# Binder substitutions against a plasmid stabilization system protein

The target was a plasmid stabilization system protein from Planctomycetota.

Target sequence: MWQLSYRPEVEDDLFDAVAWYDDKRLGLGDEFLLEFMAGIQRIRDNPLLFAVATNGLRPCRLKRFSFLIHFDVDGNDILVVALMGGGRDDSGFVHRNG

Starting binder sequence: SRAKVKEFKRKGIGLFLKVHGQIPAESKFEEMEIVAEFLGRAQAIPDSGAPSADAQIDALYEEFEREMERFLERVRAAMQ

Co-folded model of the target and the binder:
């Protein structure tokens, strides 16, 4: 059984994305949040199917939005490290896994 | 107001992440349904700027907290 947790910075990552999409179209942020939840479910179902990227984290792409959930697996623990737009440089979040 | 809805969503995201880490995989669908319902209800409160609208958003958040707490209690009882 996988144990899933979040870095504290992920709350801000998620809120910032939700707010950004609500500015584009009211209610779009809620659609984003539900897609994030679906992404977490895919990770928890089969975390080892996501390849380890060069930064040492595993990316899960949201289906409807250009965002990646970056997570790590250690033993039975899944740590969600970051949620970032797909064009983002990873230097801003790789340290969260340490 | 729009500020109160944003506050609701910020607090709600924190609560969702906290609860999500404590429940088994089979219970996550019900959590998603609860969150979706309360987000929809919060969004439906008129953005009139009236104090009654802000009070409704505050009361809705308290109801959301209670519903998530009851959900956690049901999940924990089922695990025993």
């Amino acid at each position: 059984m996988w144990q899933l947790s979040y870095r504290p910075e992920v709350e801000d990552d998620l809120f910032d994305a939700v707010a950004w999409y609500d500015d584009k179209r009211l209610g779009l942020g809620d659609e984003f949040l539900l897609e994030f939840m679906a992404g977490i479910q895919r990770i928890r179902d089969n975390p080892l199917l996501f390849a380890v990227a060069t930064n040492g984290l595993r990316p899960c792409r949201l289906k409807r939005f250009s965002f990646l959930i970056h997570f790590d697996v250690d033993g039975n623990d899944i740590l969600v490290v970051a949620l970032m737009g797909g064009g983002r440089d990873d230097s801003g979040f790789v340290h969260r896994n340490g | 107001s729009r500020a109160k809805v944003k506050e609701f969503k910020r607090k709600g995201i924190g609560l969702f992440l906290k609860v999500h880490g404590q429940i088994p995989a089979e219970s996550k669908f019900e959590e998603m349904e609860i969150v979706a319902e309360f987000l929809g209800r919060a969004q439906a409160i008129p953005d009139s700027g009236a104090p009654s609208a802000d009070a409704q958003i505050d009361a809705l958040y308290e109801e959301f907290e209670r519903e998530m707490e009851r959900f956690l209690e049901r999940v924990r009882a089922a695990m025993q």

All structures were predicted, and every binding outcome rested on scoring their interfaces rather than on measurement.

## Step 1: p.Lys9Thr/p.Val35Ile

In the starting binder, Lys9 on helix 1 formed salt bridges with target Asp22 and Asp30, and Val35 on helix 2 lay against target Met37. The substitutions were predicted to destabilize the complex greatly and were dropped. Ile35 kept its contact, but Thr9 only grazed target Val18, suggesting that the lost charge pairing was costly.

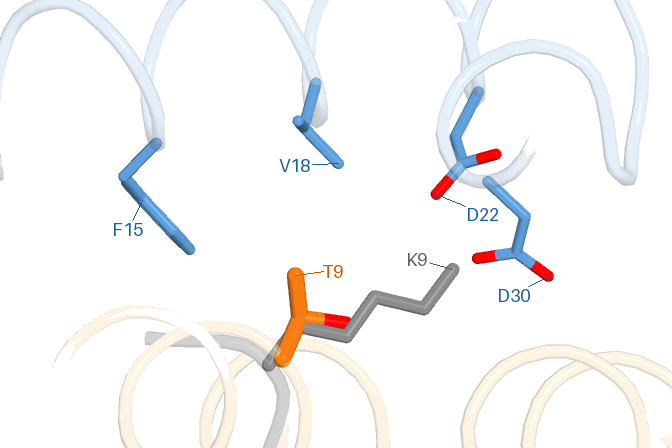
Binder p.Lys9Thr (old side chain gray, new orange) is shown with target Val18, Asp22 and Asp30 (blue). These views use one predicted model apiece and draw its polar contacts as dashes; the text goes by what most predictions agree on, which may be fewer bonds.

## Step 2: p.Gly12Leu/p.Phe29Asp

Neither Gly12 (helix 1) nor Phe29 (helix 2) touched the target consistently. The calculation strongly favored this variant, which became the working design. Leu12 and Asp29 merely brushed target Leu33 and Gln41, respectively, while binder His20 gained a backbone hydrogen bond to target Arg44. The benefit may have been indirect, since replacing glycine can steady a helix, but neither substitution was tested alone.

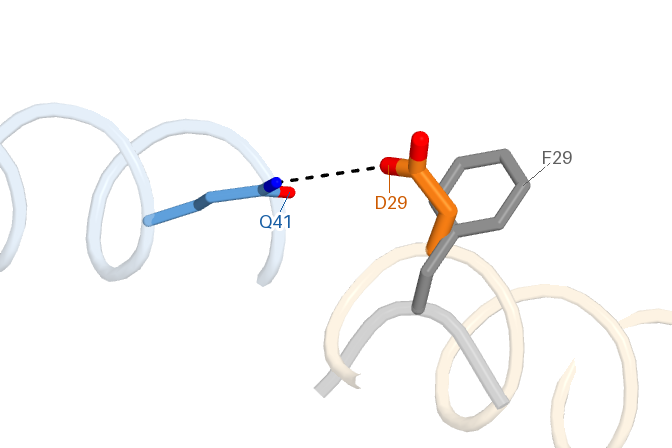
Binder p.Phe29Asp is shown with target Gln41.

## Step 3: p.Ile13Arg/p.Phe16Lys

On helix 1, Ile13 contacted target Leu14, Phe15 and Leu33, and Phe16 met target Phe36 and Met37. The variant was far inferior by the score and was discarded. It could not be placed reliably on the target, probably because burying charges in this hydrophobic patch was unfavorable.

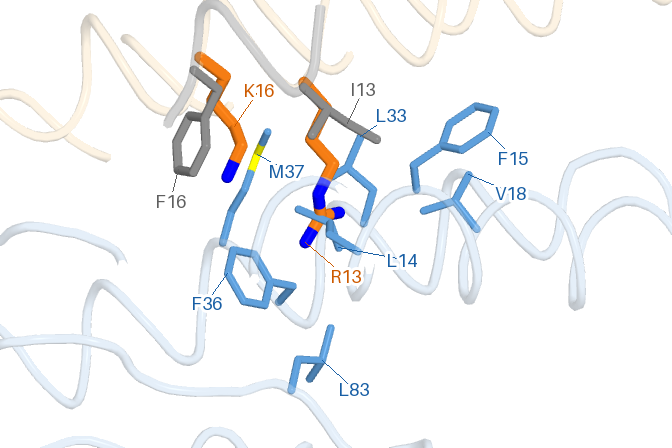
Binder p.Ile13Arg/p.Phe16Lys is overlaid on the earlier pose beside target Leu14, Phe15, Leu33, Phe36 and Met37.

## Step 4: p.Lys6Ile/p.Ala36Ile

Lys6 (helix 1) rested against target Phe15, and Ala36 (helix 2) against target Leu34. Binding was predicted to weaken sharply, and the pair was rejected. Both isoleucines kept those partners, but binder Ile13 and Leu39 lost target Leu33. A bulky, branched residue at position 36 may have shifted the helices, although a cost from Ile6 could not be excluded.

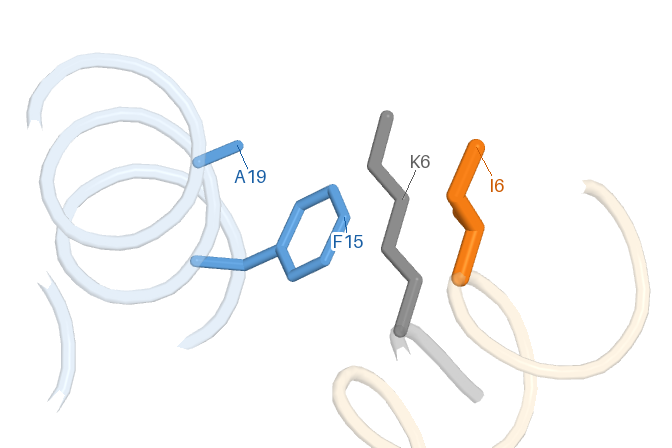
Binder p.Lys6Ile is shown with target Phe15 and Ala19.

## Step 5: p.Ile13Tyr/p.Lys28Asp

Ile13 sat among target Leu14, Phe15 and Leu33, while Lys28 (helix 2) touched target Gln41 and the like-charged Arg44. The calculation strongly disfavored the pair, so the working design stood. Asp28 formed a salt bridge with Arg44, but Tyr13 exchanged Leu33 for target Val18, and binder Lys6 and Ala36 lost their packing. Tyrosine was plausibly too large for this site.

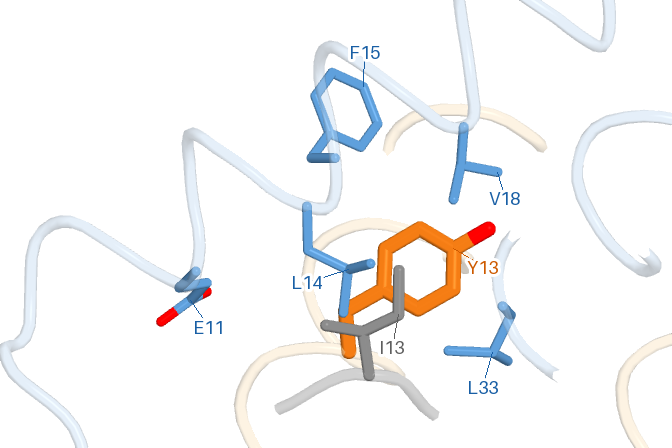
Binder p.Ile13Tyr is shown with target Leu14, Phe15, Val18 and Leu33.

## Step 6: p.Leu39Ala/p.Gln43Tyr

On helix 2, Leu39 contacted target Asp30 and Leu33, and Gln43 skimmed target Leu26, Gly27 and Asp30. The variant was comparable by the score and was not retained. Ala39 made only faint contact, whereas Tyr43 packed against all of glutamine's neighbors and hydrogen-bonded to target Asp22. Loss and gain may have cancelled.

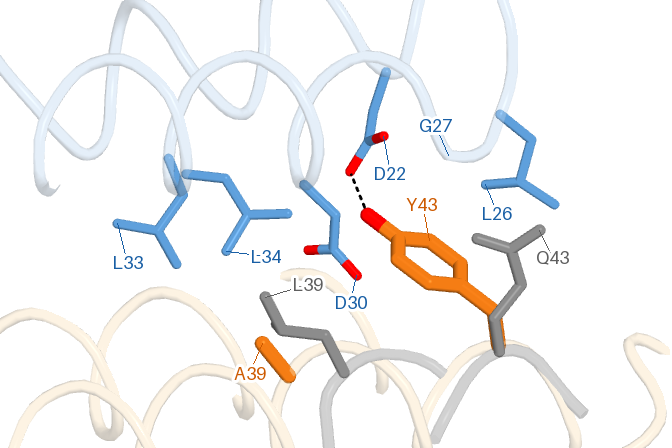
Binder p.Leu39Ala/p.Gln43Tyr is shown with target Asp22, Leu26, Asp30 and Leu33.

## Step 7: p.His20Leu/p.Ile23His

His20 (helix 1) touched target Ile40, and both it and loop residue Ile23 made backbone hydrogen bonds to target Arg44. Predicted stability hardly changed, leaving the working design in place. Leu20 made a backbone hydrogen bond to target Tyr6 and contacted target Phe36, Met37 and Ile40. His23 kept the Arg44 bond, which presumably depended little on its side chain.

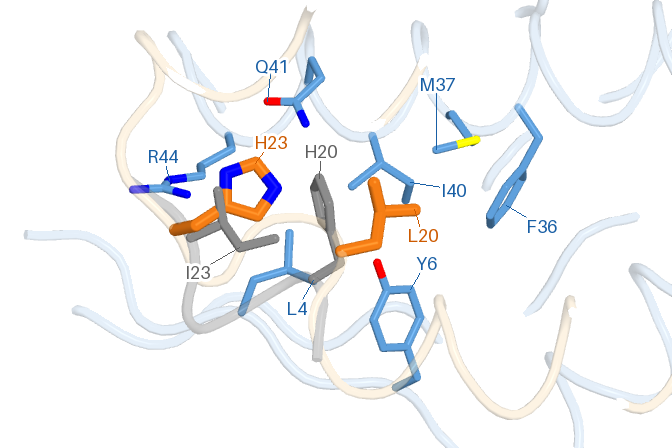
Binder p.His20Leu/p.Ile23His is shown with target Tyr6, Phe36, Met37, Ile40 and Arg44.

## Step 8: p.Gly21Val/p.Gln43Arg

Gly21 (helix 1) made a backbone hydrogen bond to target Arg44, and Gln43 lightly touched target Leu26, Gly27 and Asp30. The pair was predicted to strengthen binding and was carried forward. Val21 reached target Leu4 and Tyr6 on a strand, and Arg43 formed a salt bridge with Asp30. Either the nonpolar contact or the charge pairing could have been responsible.

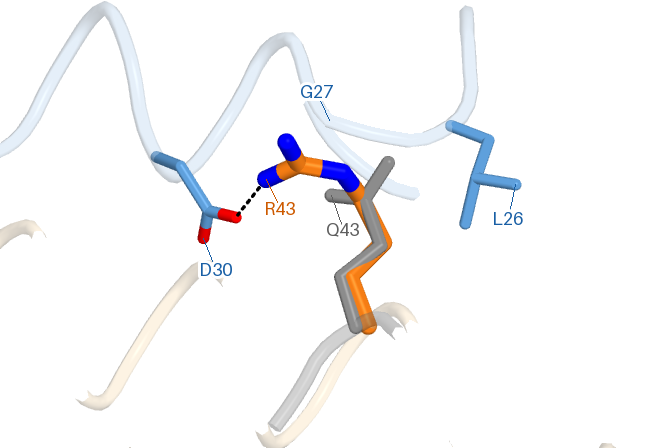
Binder p.Gln43Arg is shown with target Leu26, Gly27 and Asp30.

## Step 9: p.Lys28Gly/p.Pro46His

Lys28 now contacted target Gln41 and formed a salt bridge with target Asp45, while Pro46 (helix 2) had no consistent partner. Superior by the score, this variant became the working design. Gly28 scarcely reached Gln41, but His46 met target Leu26, and binder Arg2 and His20 gained hydrogen bonds to the target's Asp22 backbone and Arg44, respectively. Removing a helical proline, or a lysine near Arg44, may have improved the fit.

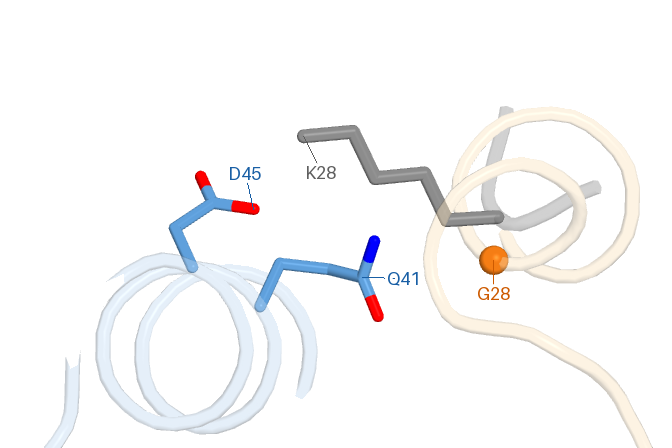
Binder p.Lys28Gly is shown with target Gln41 and Asp45.

## Step 10: p.Phe16Tyr/p.Ala25Arg

Phe16 lay against target Met37; Ala25 (helix 2) touched target Arg44 and made a backbone hydrogen bond to target Gln41. The calculation showed no clear preference, and neither substitution was kept. Tyr16 added target Phe36 as binder Leu17 lost it. Arg25 added a salt bridge with target Asp45, perhaps too exposed to contribute much.

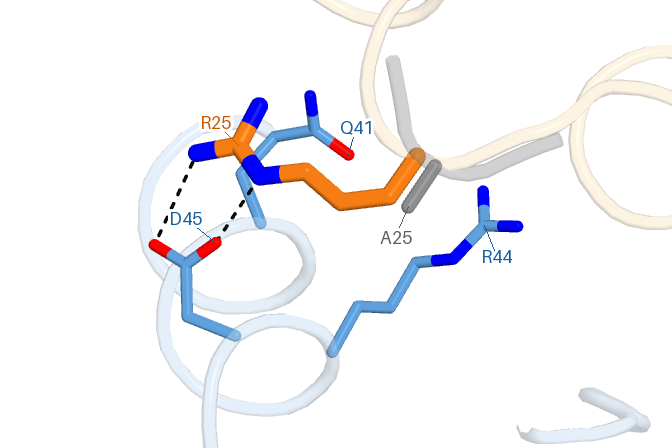
Binder p.Ala25Arg is shown with target Gln41, Arg44 and Asp45.

## Step 11: p.Lys6Leu/p.Arg43Leu

Lys6 contacted target Phe15, and Arg43 by now only grazed target Gly27. Predicted binding stayed about level, so the working design remained. Leu6 touched target Phe15, Ala19 and Asp22, and Leu43 touched target Leu26. Neither position appeared to need a positive charge.

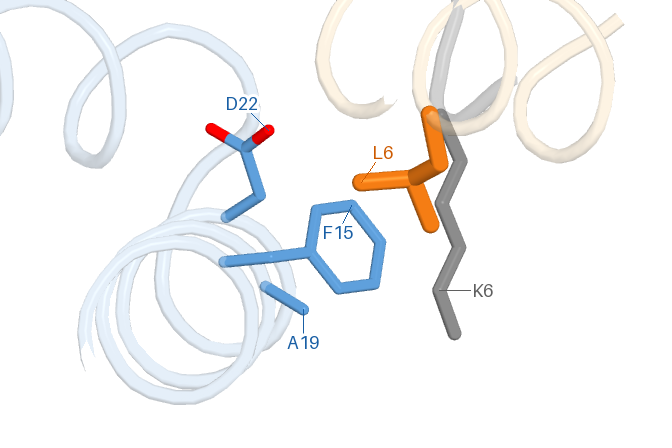
Binder p.Lys6Leu is shown with target Phe15, Ala19 and Asp22.

## Step 12: p.Phe16Met/p.Arg43Gln

Phe16 rested on target Met37, and Arg43 brushed target Gly27. This pair was roughly equivalent by the score and was set aside. Met16 preserved the Met37 contact, and Gln43 met target Leu26. An aromatic ring therefore seemed dispensable at binder position 16.

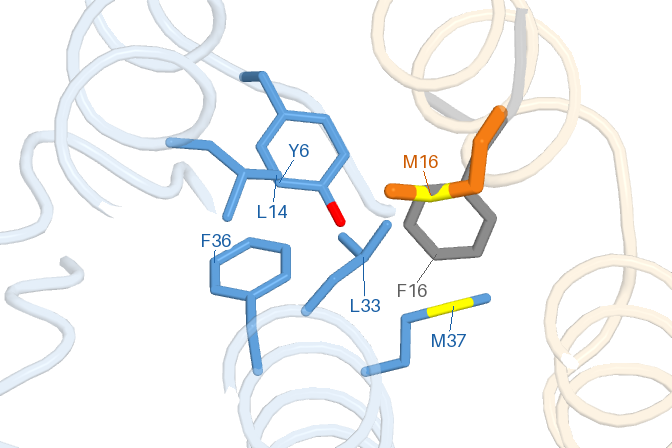
Binder p.Phe16Met is shown with target Leu33, Phe36 and Met37.

## Step 13: p.Val21Leu/p.Leu39Met

Val21 contacted target Leu4 and Tyr6, and Leu39 contacted target Asp30, Leu33 and Leu34. With predicted stability essentially unchanged, the variant was not adopted. Leu21 kept both partners and Met39 kept all but Leu34, suggesting that similar nonpolar residues were interchangeable here.

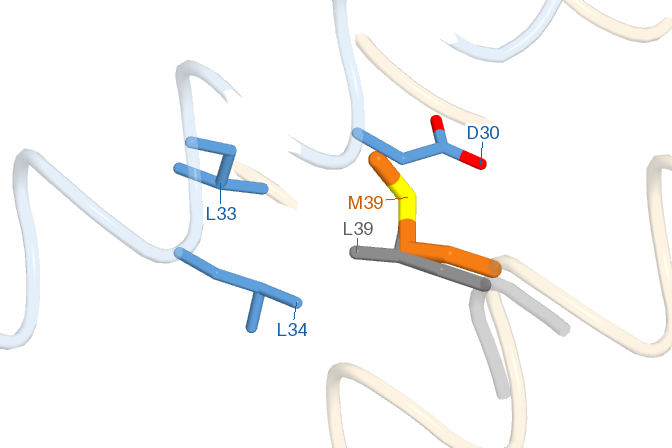
Binder p.Leu39Met is shown with target Asp30, Leu33 and Leu34.

## Step 14: p.Arg2His/p.Val21Met

Arg2 (helix 1) hydrogen-bonded to the target's Asp22 backbone and touched its Leu26, while Val21 met target Leu4 and Tyr6. The calculation was largely indifferent, and the working design was retained. His2 lost consistent contact, whereas Met21 added target Ser5. Either Arg2 contributed little or Met21 compensated.

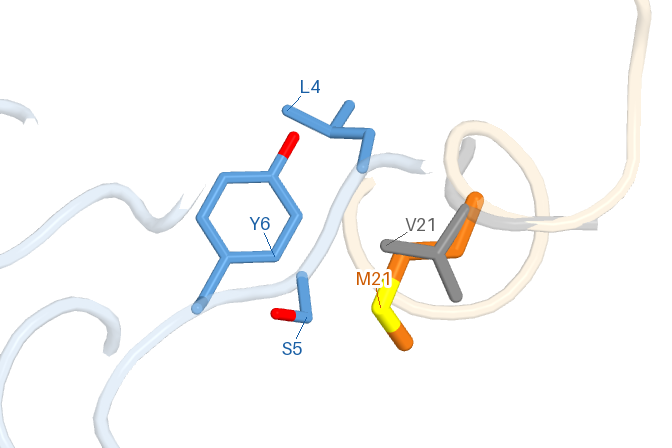
Binder p.Val21Met is shown with target Leu4, Ser5 and Tyr6.

## Step 15: p.Lys9His/p.Asp29Gln

Lys9 bridged target Asp22 and Asp30, and Asp29 lightly touched target Gln41. The variant scored about the same and was not pursued. Gln29 remained peripheral, His9 contacted target Val18 and hydrogen-bonded to Asp30, and binder Lys6 and Arg43 gained salt bridges with target Asp23 and Asp22, respectively. These polar contacts may explain why this variant fared better than the one carrying Thr9.

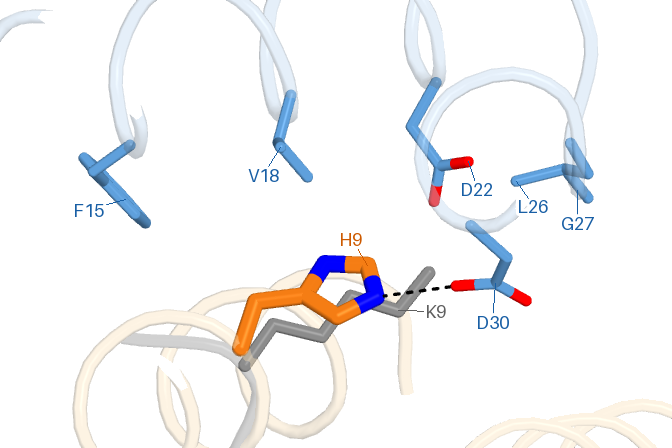
Binder p.Lys9His is shown with target Val18, Asp22 and Asp30.

## Step 16: p.Phe16Leu/p.Ala25Ser

Phe16 contacted target Met37, and Ala25 engaged target Gln41 and Arg44. Little change in binding was predicted, and the pair was left out. Both new residues kept those partners, with Leu16 adding target Leu33 and Ser25 a hydrogen bond to target Asp45. As with Arg25, reaching Asp45 apparently offered little.

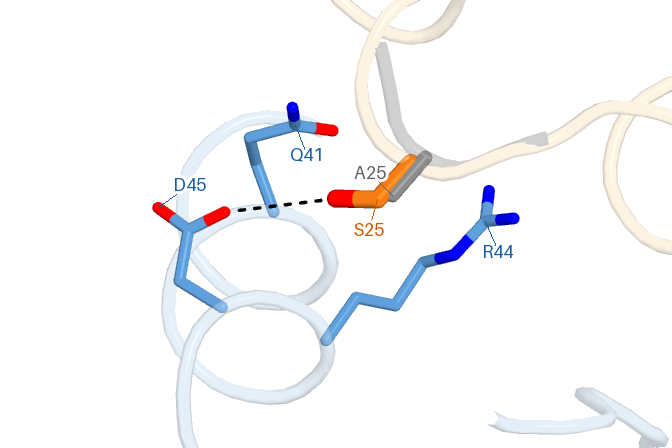
Binder p.Ala25Ser is shown with target Gln41, Arg44 and Asp45.

## Final design: p.Gly12Leu/p.Gly21Val/p.Lys28Gly/p.Phe29Asp/p.Gln43Arg/p.Pro46His

The best design combined steps 2, 8 and 9. It was far superior to the start by the score, and its interface was predicted with confidence.

Final sequence: SRAKVKEFKRKLIGLFLKVHVQIPAESGDEEMEIVAEFLGRARAIHDSGAPSADAQIDALYEEFEREMERFLERVRAAMQ

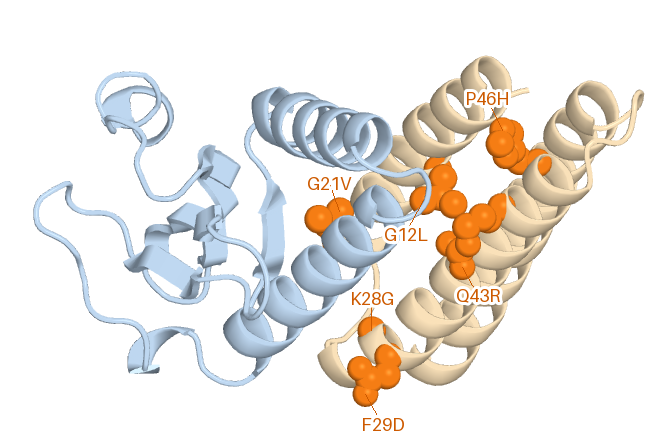
The final complex is shown with the target pale blue, the binder pale orange and the substituted side chains as orange spheres.

The predictions favored a hydrophobic face on binder helix 1: Ile13 against target Leu14, Phe15, Val18 and Leu33, Leu17 against target Tyr6 and Phe36, an aromatic or aliphatic residue at 16, and valine, leucine or methionine at 21. On helix 2, Met32, Val35, a small Ala36 and Leu39 covered the target's Leu33, Leu34 and Met37. Polar contacts bordered this core, with lysine or histidine at binder position 9 reaching target Asp30, Arg10 pairing with target Asp12, and backbone hydrogen bonds engaging target Gln41 and Arg44.

The favored pairs also supplied binder Leu12, Asp29, Gly28 and His46, which made little direct contact, while positions 25 and 43 tolerated varied side chains. Although all substitutions were paired, the predictions argued against charges at binder positions 13 and 16, extra bulk at 13 or 36, and a residue at 9 too short to reach the target's aspartates.